Scientist: The target is a bacterial VOC domain-containing protein, possibly just one domain of it, and the binder is a nanobody.

Target sequence: MSDLGLTHIALEVTDIDKSIEFYQKYARMKIVHRRVDEKTQVDVAWISDLTRPFVIVLLKMPKIKGKLLPQSHLGVALESREMVDLYCQEASAEGLLIDGPNDWGFPVGYWAYLQDPDGHTLEISFGQMIKFTVEQSI

Starting nanobody: EVQLVESGGGVVQPGGSLRLSCVASRIDLSDNILAWYRQTPGNQRDWLATIGTSGSTRYADSVKGRFTVSRDNAKNTVYLQMNSLRPEDTALYYCRDNGGSYWGQGTLVTVSS

In silico complex, binder last:
């Protein structure tokens, strides 16, 4: 069995366990692979929501060189506007809410931007219907 | 499917305490993040507290210092210890795994003199 297409994005992080907790909480991710890379000695985790063969690769660095700022972000869908609101409440309590919730309607949806421990942007949303849009191109 | 069943609600006087339980099935609590929410009639649900996979905890300001979330992995159960209860804590209380899509029936807490 071999991979095809888009399989990952890599993020530099300073505290891999803290990053894992963030993406487990706000992006419903699980650890699917963990190692210390033999050539670079970098601590590495692969996390996935298990909905498709796609991972976020977390690379531990003492200092990161770039961030996903709000116009560059990862996006995840939640099942309802209520869940977006509830995640925003928790993120706000942790000082991690950048923007939202905002209601832009289809195809943008009901969305918010969260900041991960290293300043990478995660969008949470409802109502973008990405699966529907992609399926119209098959 | 994952199921989370809340219990332990009841009627209590102001200043009193209750411990709520959330029993999980078909998930391993050591691998899942759980959170407690509450809802008053006519209002949206409010987040209260989260317990992470490492046992780390976070609380909404409205309950910090009064409520404590904990877990017992042997019983696959998460608890919410509620102390110094106030009338405004009257609500239907729910637990939820972070990846779940469904709400249970909840457990009713009534704080009144």
């Amino acid at each position: 069995m071999s991979d095809l297409g888009l399989t990952h994005i890599a993020l530099e992080v300073t505290d891999i366990d803290k990053s894992i907790e963030f993406y487990q909480k706000y992006a419903r991710m699980k650890i699917v692979h963990r190692r210390v890379d033999e050539k670079t000695q970098v601590d590495v985790a692969w996390i996935s929501d298990l909905t498709r063969p796609f991972v976020i690769v977390l690379l531990k660095m003492p200092k990161i060189k770039g961030k996903l700022l709000p116009q560059s972000h990862l996006g995840v869908a939640l099942e309802s506007r209520e869940m977006v609101d509830l995640y925003c409440q928790e993120a706000s309590a942790e000082g991690l809410l950048i923007d939202g919730p905002n209601d832009w309607g289809f195809p943008v949806g009901y969305w918010a931007y969260l900041q991960d421990p290293d300043g990478h942007t995660l969008e949470i949303s409802f109502g973008q219907m990405i699966k529907f849009t992609v399926e119209q191109s098959i | 499917e994952v199921q989370l069943v809340e219990s332990g609600g009841g009627v209590v006087q102001p200043g009193g305490s209750l411990r709520l339980s959330c029993v999980a099935s078909r998930i391993d609590l050591s691998d899942n993040i759980l959170a407690w929410y509450r809802q008053t009639p006519g209002n949206q649900r409010d987040w209260l507290a989260t317990i992470g996979t490492s046992g780390s905890t976070r609380y909404a300001d409205s309950v910090k210092g009064r409520f404590t979330v904990s877990r017992d992995n042997a019983k696959n159960t998460v608890y919410l210890q509620m102390n110094s209860l106030r009338p405004e804590d009257t609500a239907l209380y729910y637990c939820r795994d972070n990846g779940g899509s469904y709400w249970g029936q909840g457990t009713l807490v009534t704080v009144s003199s």

What is the site like?

Colleague: It is mostly helical and rich in charge. One stretch of the target runs from Glu21 to Lys30, the other from Glu79 to Glu94, including hydrophobic Met83 and Leu86. Numbering is sequential along each chain, with no antibody scheme. All structures and binding changes here are computed, not measured in a lab.

Scientist: Each candidate is built on the best design so far, the parent, and compared with it. Is R96M, in the nanobody's CDR3, an improvement?

Colleague: No, it's a predicted step backward. Arg96 forms a salt bridge with the target's Glu79 and rests against Met83, though it also sits near the like charge of Arg28. Methionine cannot make that bridge, which may matter, but the candidate has no reliable pose to inspect.

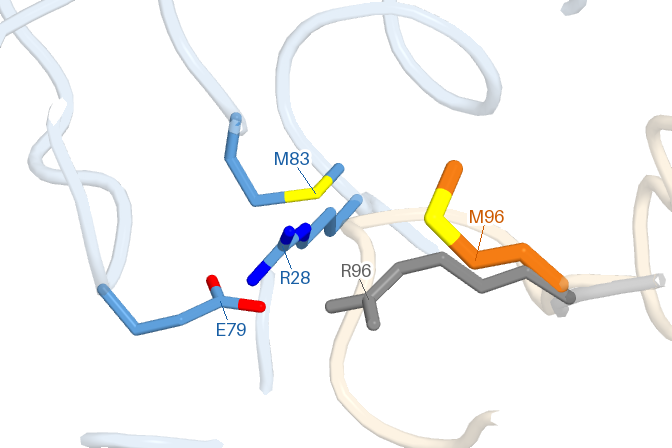
R96M on the parent's pose near Arg28, Glu79 and Met83, with the old side chain gray, the new one orange and target residues blue. Each close-up shows one of several predicted models, with close polar atoms joined by dashes; the text counts only contacts that most of the models share.

Scientist: Does I33Q/N98L hold onto the target as well as before?

Colleague: Yes, and even better in the prediction, so it becomes the parent. In CDR1, Ile33 lies against the target's Gln24 and Lys25; Gln33 keeps the Lys25 contact and hydrogen-bonds to Glu21's backbone. In CDR3, Leu98 gives up Asn98's side-chain hydrogen bonds but retains its Lys25 packing and backbone bonds to Arg28 and Tyr87. Elsewhere, the nanobody gains polar contacts with Glu82, Gln89 and Glu90 and loses one with Gln24. Neither substitution can be credited alone.

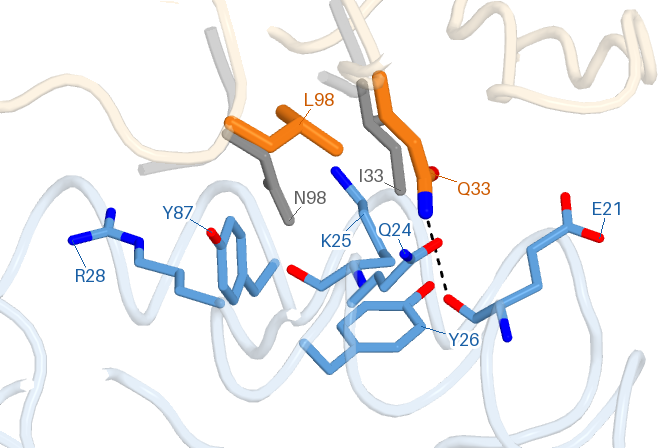
I33Q/N98L with the target's Glu21, Gln24, Lys25, Arg28 and Tyr87.

Scientist: Would Q33I/S54D lose grip?

Colleague: Yes, its predicted grip loosens greatly, and its placement is uncertain. Isoleucine cannot make Gln33's hydrogen bond, and CDR2's Ser54, which only grazes the target's Glu21, becomes an acid. Repulsion is plausible, but the two effects aren't separated.

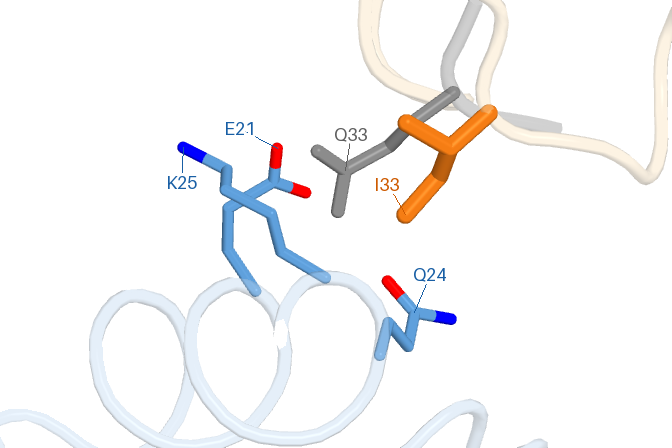
The Q33I substitution beside the target's Glu21, Gln24 and Lys25.

Scientist: What's your verdict on G52Y in CDR2?

Colleague: Unfavourable; predicted binding drops steeply. Gly52 hardly reaches the target's Glu21. A large ring might be hard to accommodate in this parent, but no dependable pose emerges to show that.

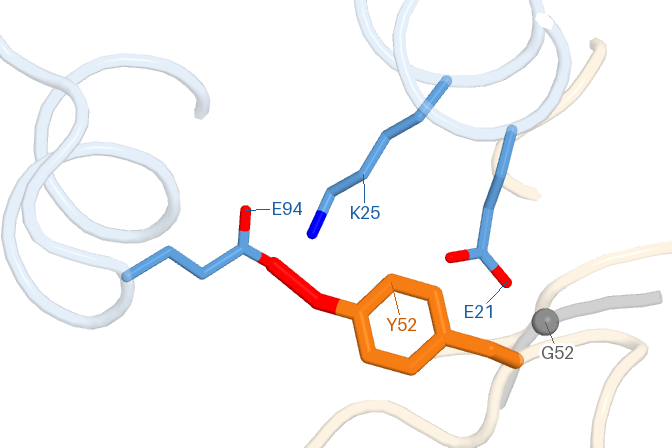
G52Y with the target's Glu21, Lys25 and Glu94.

Scientist: After R96N, how well does the nanobody bind?

Colleague: Far less well than before, by prediction, with no settled pose. Asparagine is short and neutral, so it probably gives up both the bridge to the target's Glu79 and the packing against Met83.

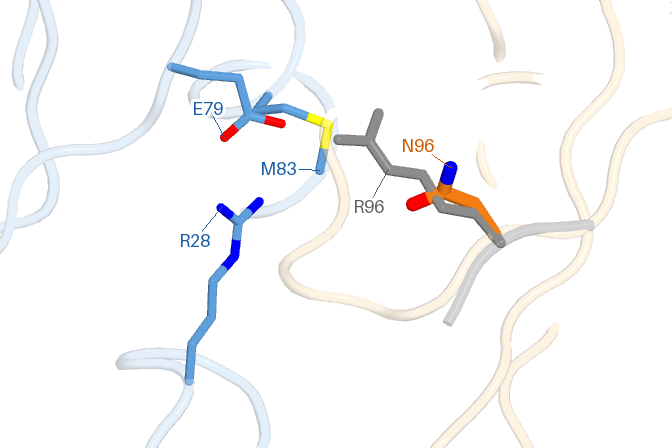
R96N on the parent's pose, near the target's Arg28, Glu79 and Met83.

Scientist: Is G100D/S101T, in CDR3, an improvement?

Colleague: Yes, a predicted improvement, and it's carried forward. Asp100, like the glycine, only brushes the target's Arg28 and Glu79. Thr101 packs against Glu79, which the serine merely skims in the parent. The added methyl may help, though the pair isn't separated, and some contacts with Glu90 and Tyr87 disappear.

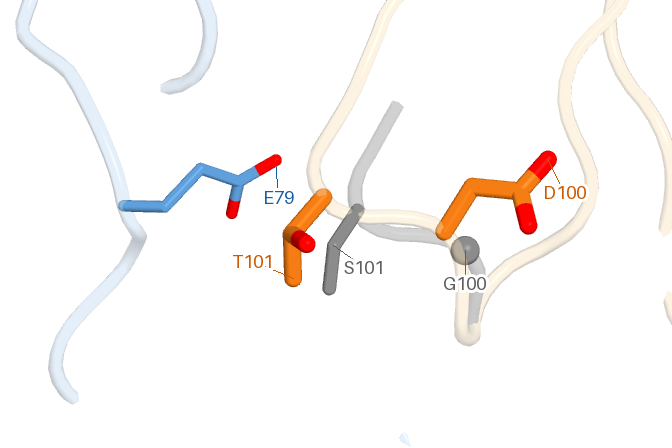
G100D/S101T beside the target's Glu79.

Scientist: On this parent, does G52Y hold on as well as before?

Colleague: Yes, and even better in the model, so Tyr52 stays. Gly52 has no stable contact, whereas the tyrosine lies against the target's Glu21 and Lys25 and hydrogen-bonds to Glu90. Its ring suits the hydrocarbon stems of those charged side chains. Only positions 100 and 101 differ from the earlier G52Y candidate, so the background evidently matters, though the contacts don't reveal why.

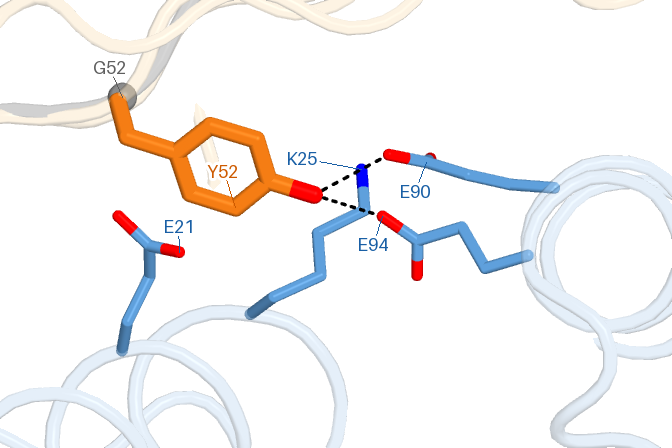
G52Y among the target's Glu21, Lys25, Glu90 and Glu94.

Scientist: Would T50V, in CDR2, lose grip?

Colleague: Yes, its computed grip loosens sharply, leaving no trustworthy pose. Thr50 hydrogen-bonds to the target's Glu90. Valine has nearly the same shape without the hydroxyl, which suggests that this bond matters.

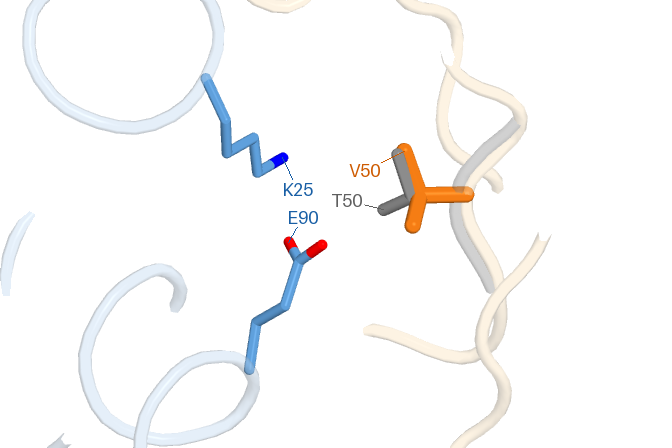
T50V on the parent's pose, near the target's Lys25 and Glu90.

Scientist: What's the verdict on Q33I alone?

Colleague: Favourable; predicted binding goes up, making this the parent. Ile33 keeps the packing against the target's Gln24 and Lys25 while dropping Gln33's bonds to the backbone of Glu21 and Lys25. Tyr52 also loses its bond to Glu90. Nonpolar packing seems to count for more here. That casts suspicion on S54D in the earlier pair, although the parent has changed since.

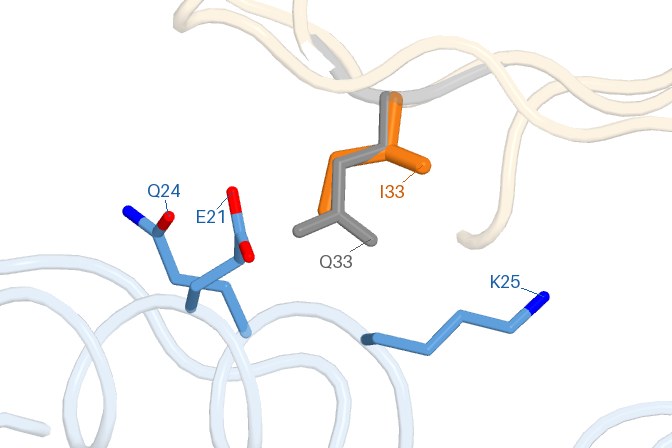
Q33I with the target's Glu21, Gln24 and Lys25.

Scientist: How well does it bind after I33V/R96Y?

Colleague: Probably far less well, and the model cannot place it confidently. Valine offers less surface to the target's Gln24 and Lys25, while tyrosine puts a rigid, neutral ring where Arg96 pairs with Glu79. Either could be responsible.

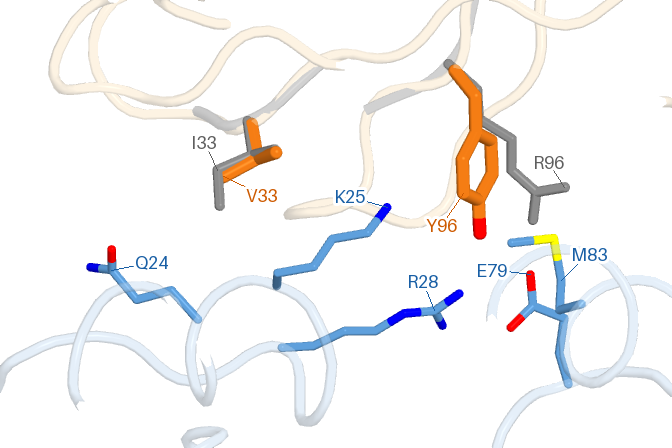
I33V/R96Y on the parent's pose, with the target's Gln24, Lys25, Arg28, Glu79 and Met83.

Scientist: Is Y52L an improvement?

Colleague: No, it's a large predicted step backward. Tyr52 rests on the target's Glu21 and Lys25, but leucine makes no lasting contact, and nearby Ser54 loses its hydrogen bond to Glu21. Being hydrophobic appears insufficient without the ring's reach and flat face.

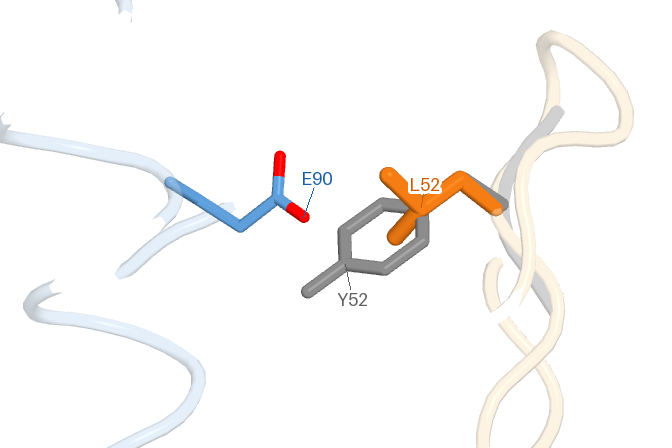
Y52L near the target's Glu90, with the parent laid onto the candidate's pose.

Scientist: Does L98E hold on as well as before?

Colleague: No, it's expected to hold far less well, and its pose is unresolved. Leu98 packs against the target's Lys25. An acid might seem a good partner for lysine, but partly burying a charge, with the target's Glu90 nearby, could cost more than it returns.

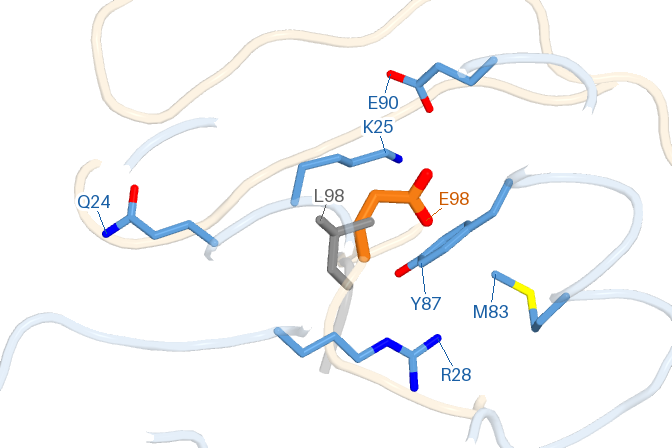
L98E on the parent's pose, among the target's Gln24, Lys25, Arg28, Met83, Tyr87 and Glu90.

Scientist: Would L29I/L98T/D100N lose grip?

Colleague: No, its predicted grip tightens, and all three substitutions are kept. Position 29, in CDR1, has no steady target contact either way. Thr98 preserves the packing on the target's Lys25, and Asn100 loses the aspartate's faint contact with Glu79. The nanobody's Asn32 regains a hydrogen bond to Lys30. Removing a negative charge near Glu79 may help, but no single substitution is isolated.

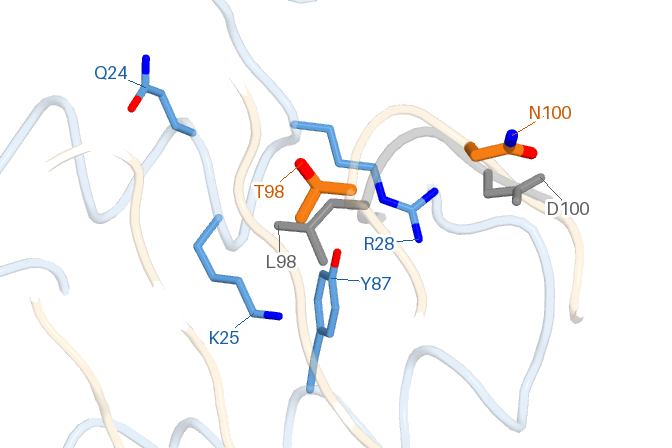
L98T and D100N with the target's Gln24, Lys25, Arg28 and Tyr87.

Scientist: What verdict would you give R58V, in CDR2?

Colleague: Neutral; predicted binding is flat, so the parent stays. Arg58 forms salt bridges with the target's Glu21 and Glu94, while valine retains only the packing against Glu94. Asn32 loses its bond to Lys30, but new contacts may compensate: Tyr52 with Glu94, Thr50 with Glu90 and Asp31 with Gln24.

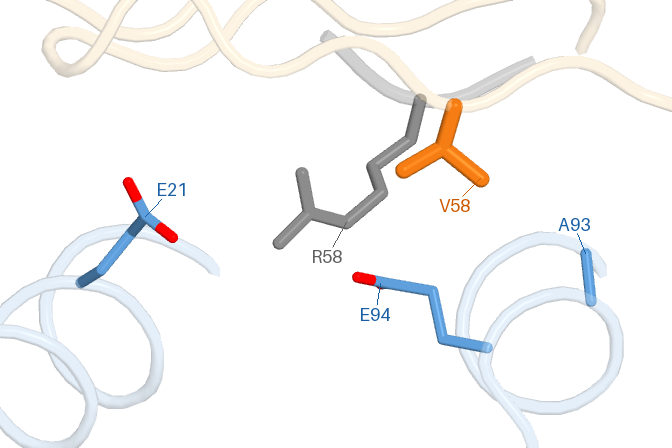
R58V beside the target's Glu21, Ala93 and Glu94.

Scientist: After N32Q/R96L, how well does it bind?

Colleague: Probably about as well as before, so the parent is unchanged. Gln32 only grazes the target's Lys30, losing Asn32's hydrogen bond. Leu96 keeps the Met83 packing and sheds both the Glu79 bridge and the like charge near Arg28, which may offset each other. So the bridge isn't indispensable in this background. The contacts don't explain why methionine fares worse in the starting design.

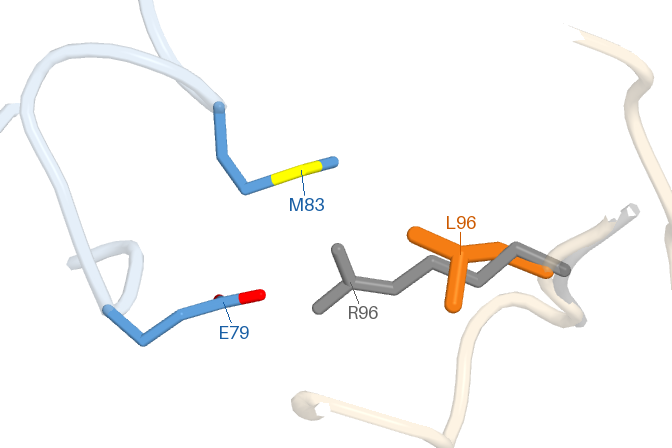
R96L with the target's Glu79 and Met83.

Scientist: Is S56D, in CDR2, an improvement?

Colleague: No, it's predicted to be on par, and isn't kept. Ser56 has only a glancing contact with the target's Glu21. Aspartate brings a like charge close to it, and Arg58 loses its bridge there, yet this edge of the interface seems tolerant.

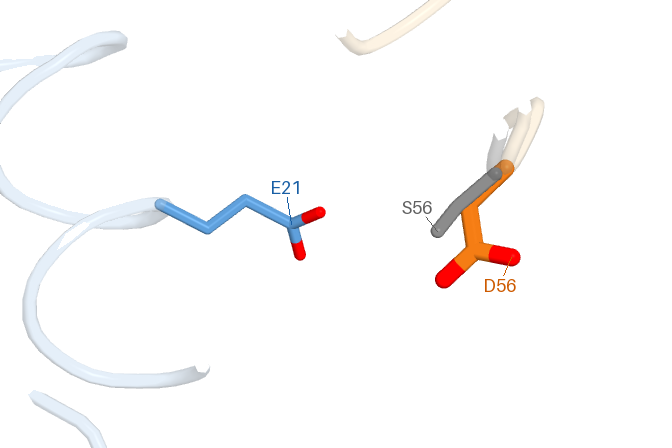
S56D next to the target's Glu21.

Scientist: Does I33H hold on as well as before?

Colleague: No, it holds less well in the prediction. His33 still lies against the target's Gln24 and Lys25 and adds a bond to Glu21's backbone, but the Asn32 bond to Lys30 and the Arg58 bridge to Glu21 are lost. As with glutamine, extra hydrogen bonding doesn't appear to make up for isoleucine's fit.

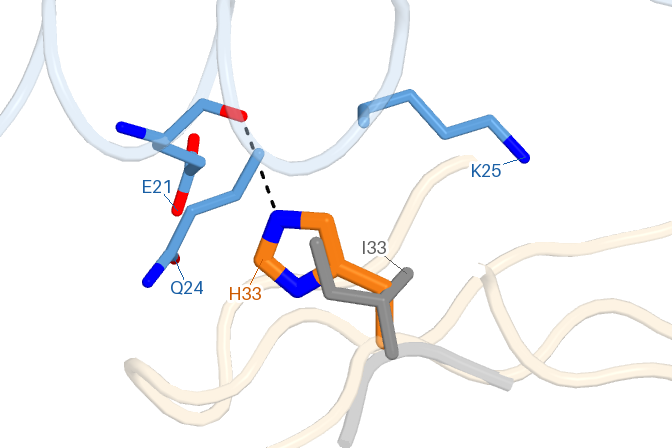
I33H with the target's Glu21, Gln24 and Lys25.

Scientist: Which design is best overall?

Colleague: The L29I/L98T/D100N candidate, which differs from the start by L29I/G52Y/N98T/G100N/S101T. It has a confidently modelled interface and is predicted to bind far better than the start.

Its sequence is: EVQLVESGGGVVQPGGSLRLSCVASRIDISDNILAWYRQTPGNQRDWLATIYTSGSTRYADSVKGRFTVSRDNAKNTVYLQMNSLRPEDTALYYCRDTGNTYWGQGTLVTVSS

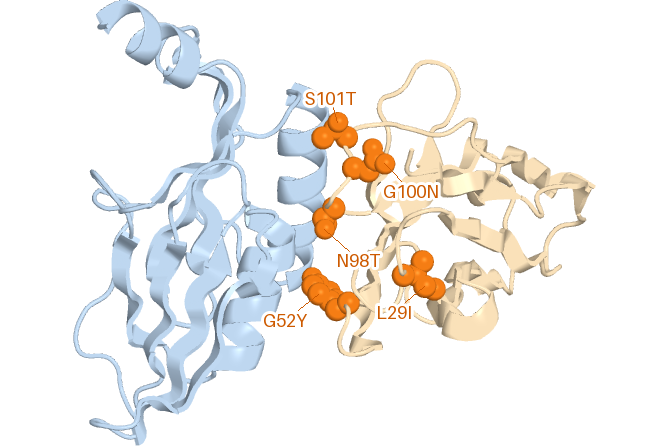
The final complex, with the target pale blue, the nanobody pale orange and side chains that differ from the start as orange spheres.

Scientist: So what does this target want from a binder?

Colleague: The predictions favor packing around the target's Glu21, Gln24 and Lys25, from isoleucine at nanobody position 33, an uncharged residue such as threonine at 98 and, given a suitable CDR3, tyrosine at 52. They also favor a hydroxyl at 50 for the target's Glu90. At 96, arginine serves Glu79 and Met83, and leucine is tolerated alongside N32Q.

The nanobody's framework, unvaried here, covers much of the other stretch: Tyr37, Arg45 and Trp103 meet the target's Leu86, with the latter two also engaging Glu82, while Trp47 spans Gln89, Glu90 and Ala93. Nanobody positions 56 and 58 look more forgiving.

The predictions argue against valine at 50, leucine at 52, histidine at 33, glutamate at 98 and methionine or asparagine at 96. Aspartate at 54, valine at 33 and tyrosine at 96 are suspect, but appear only in pairs.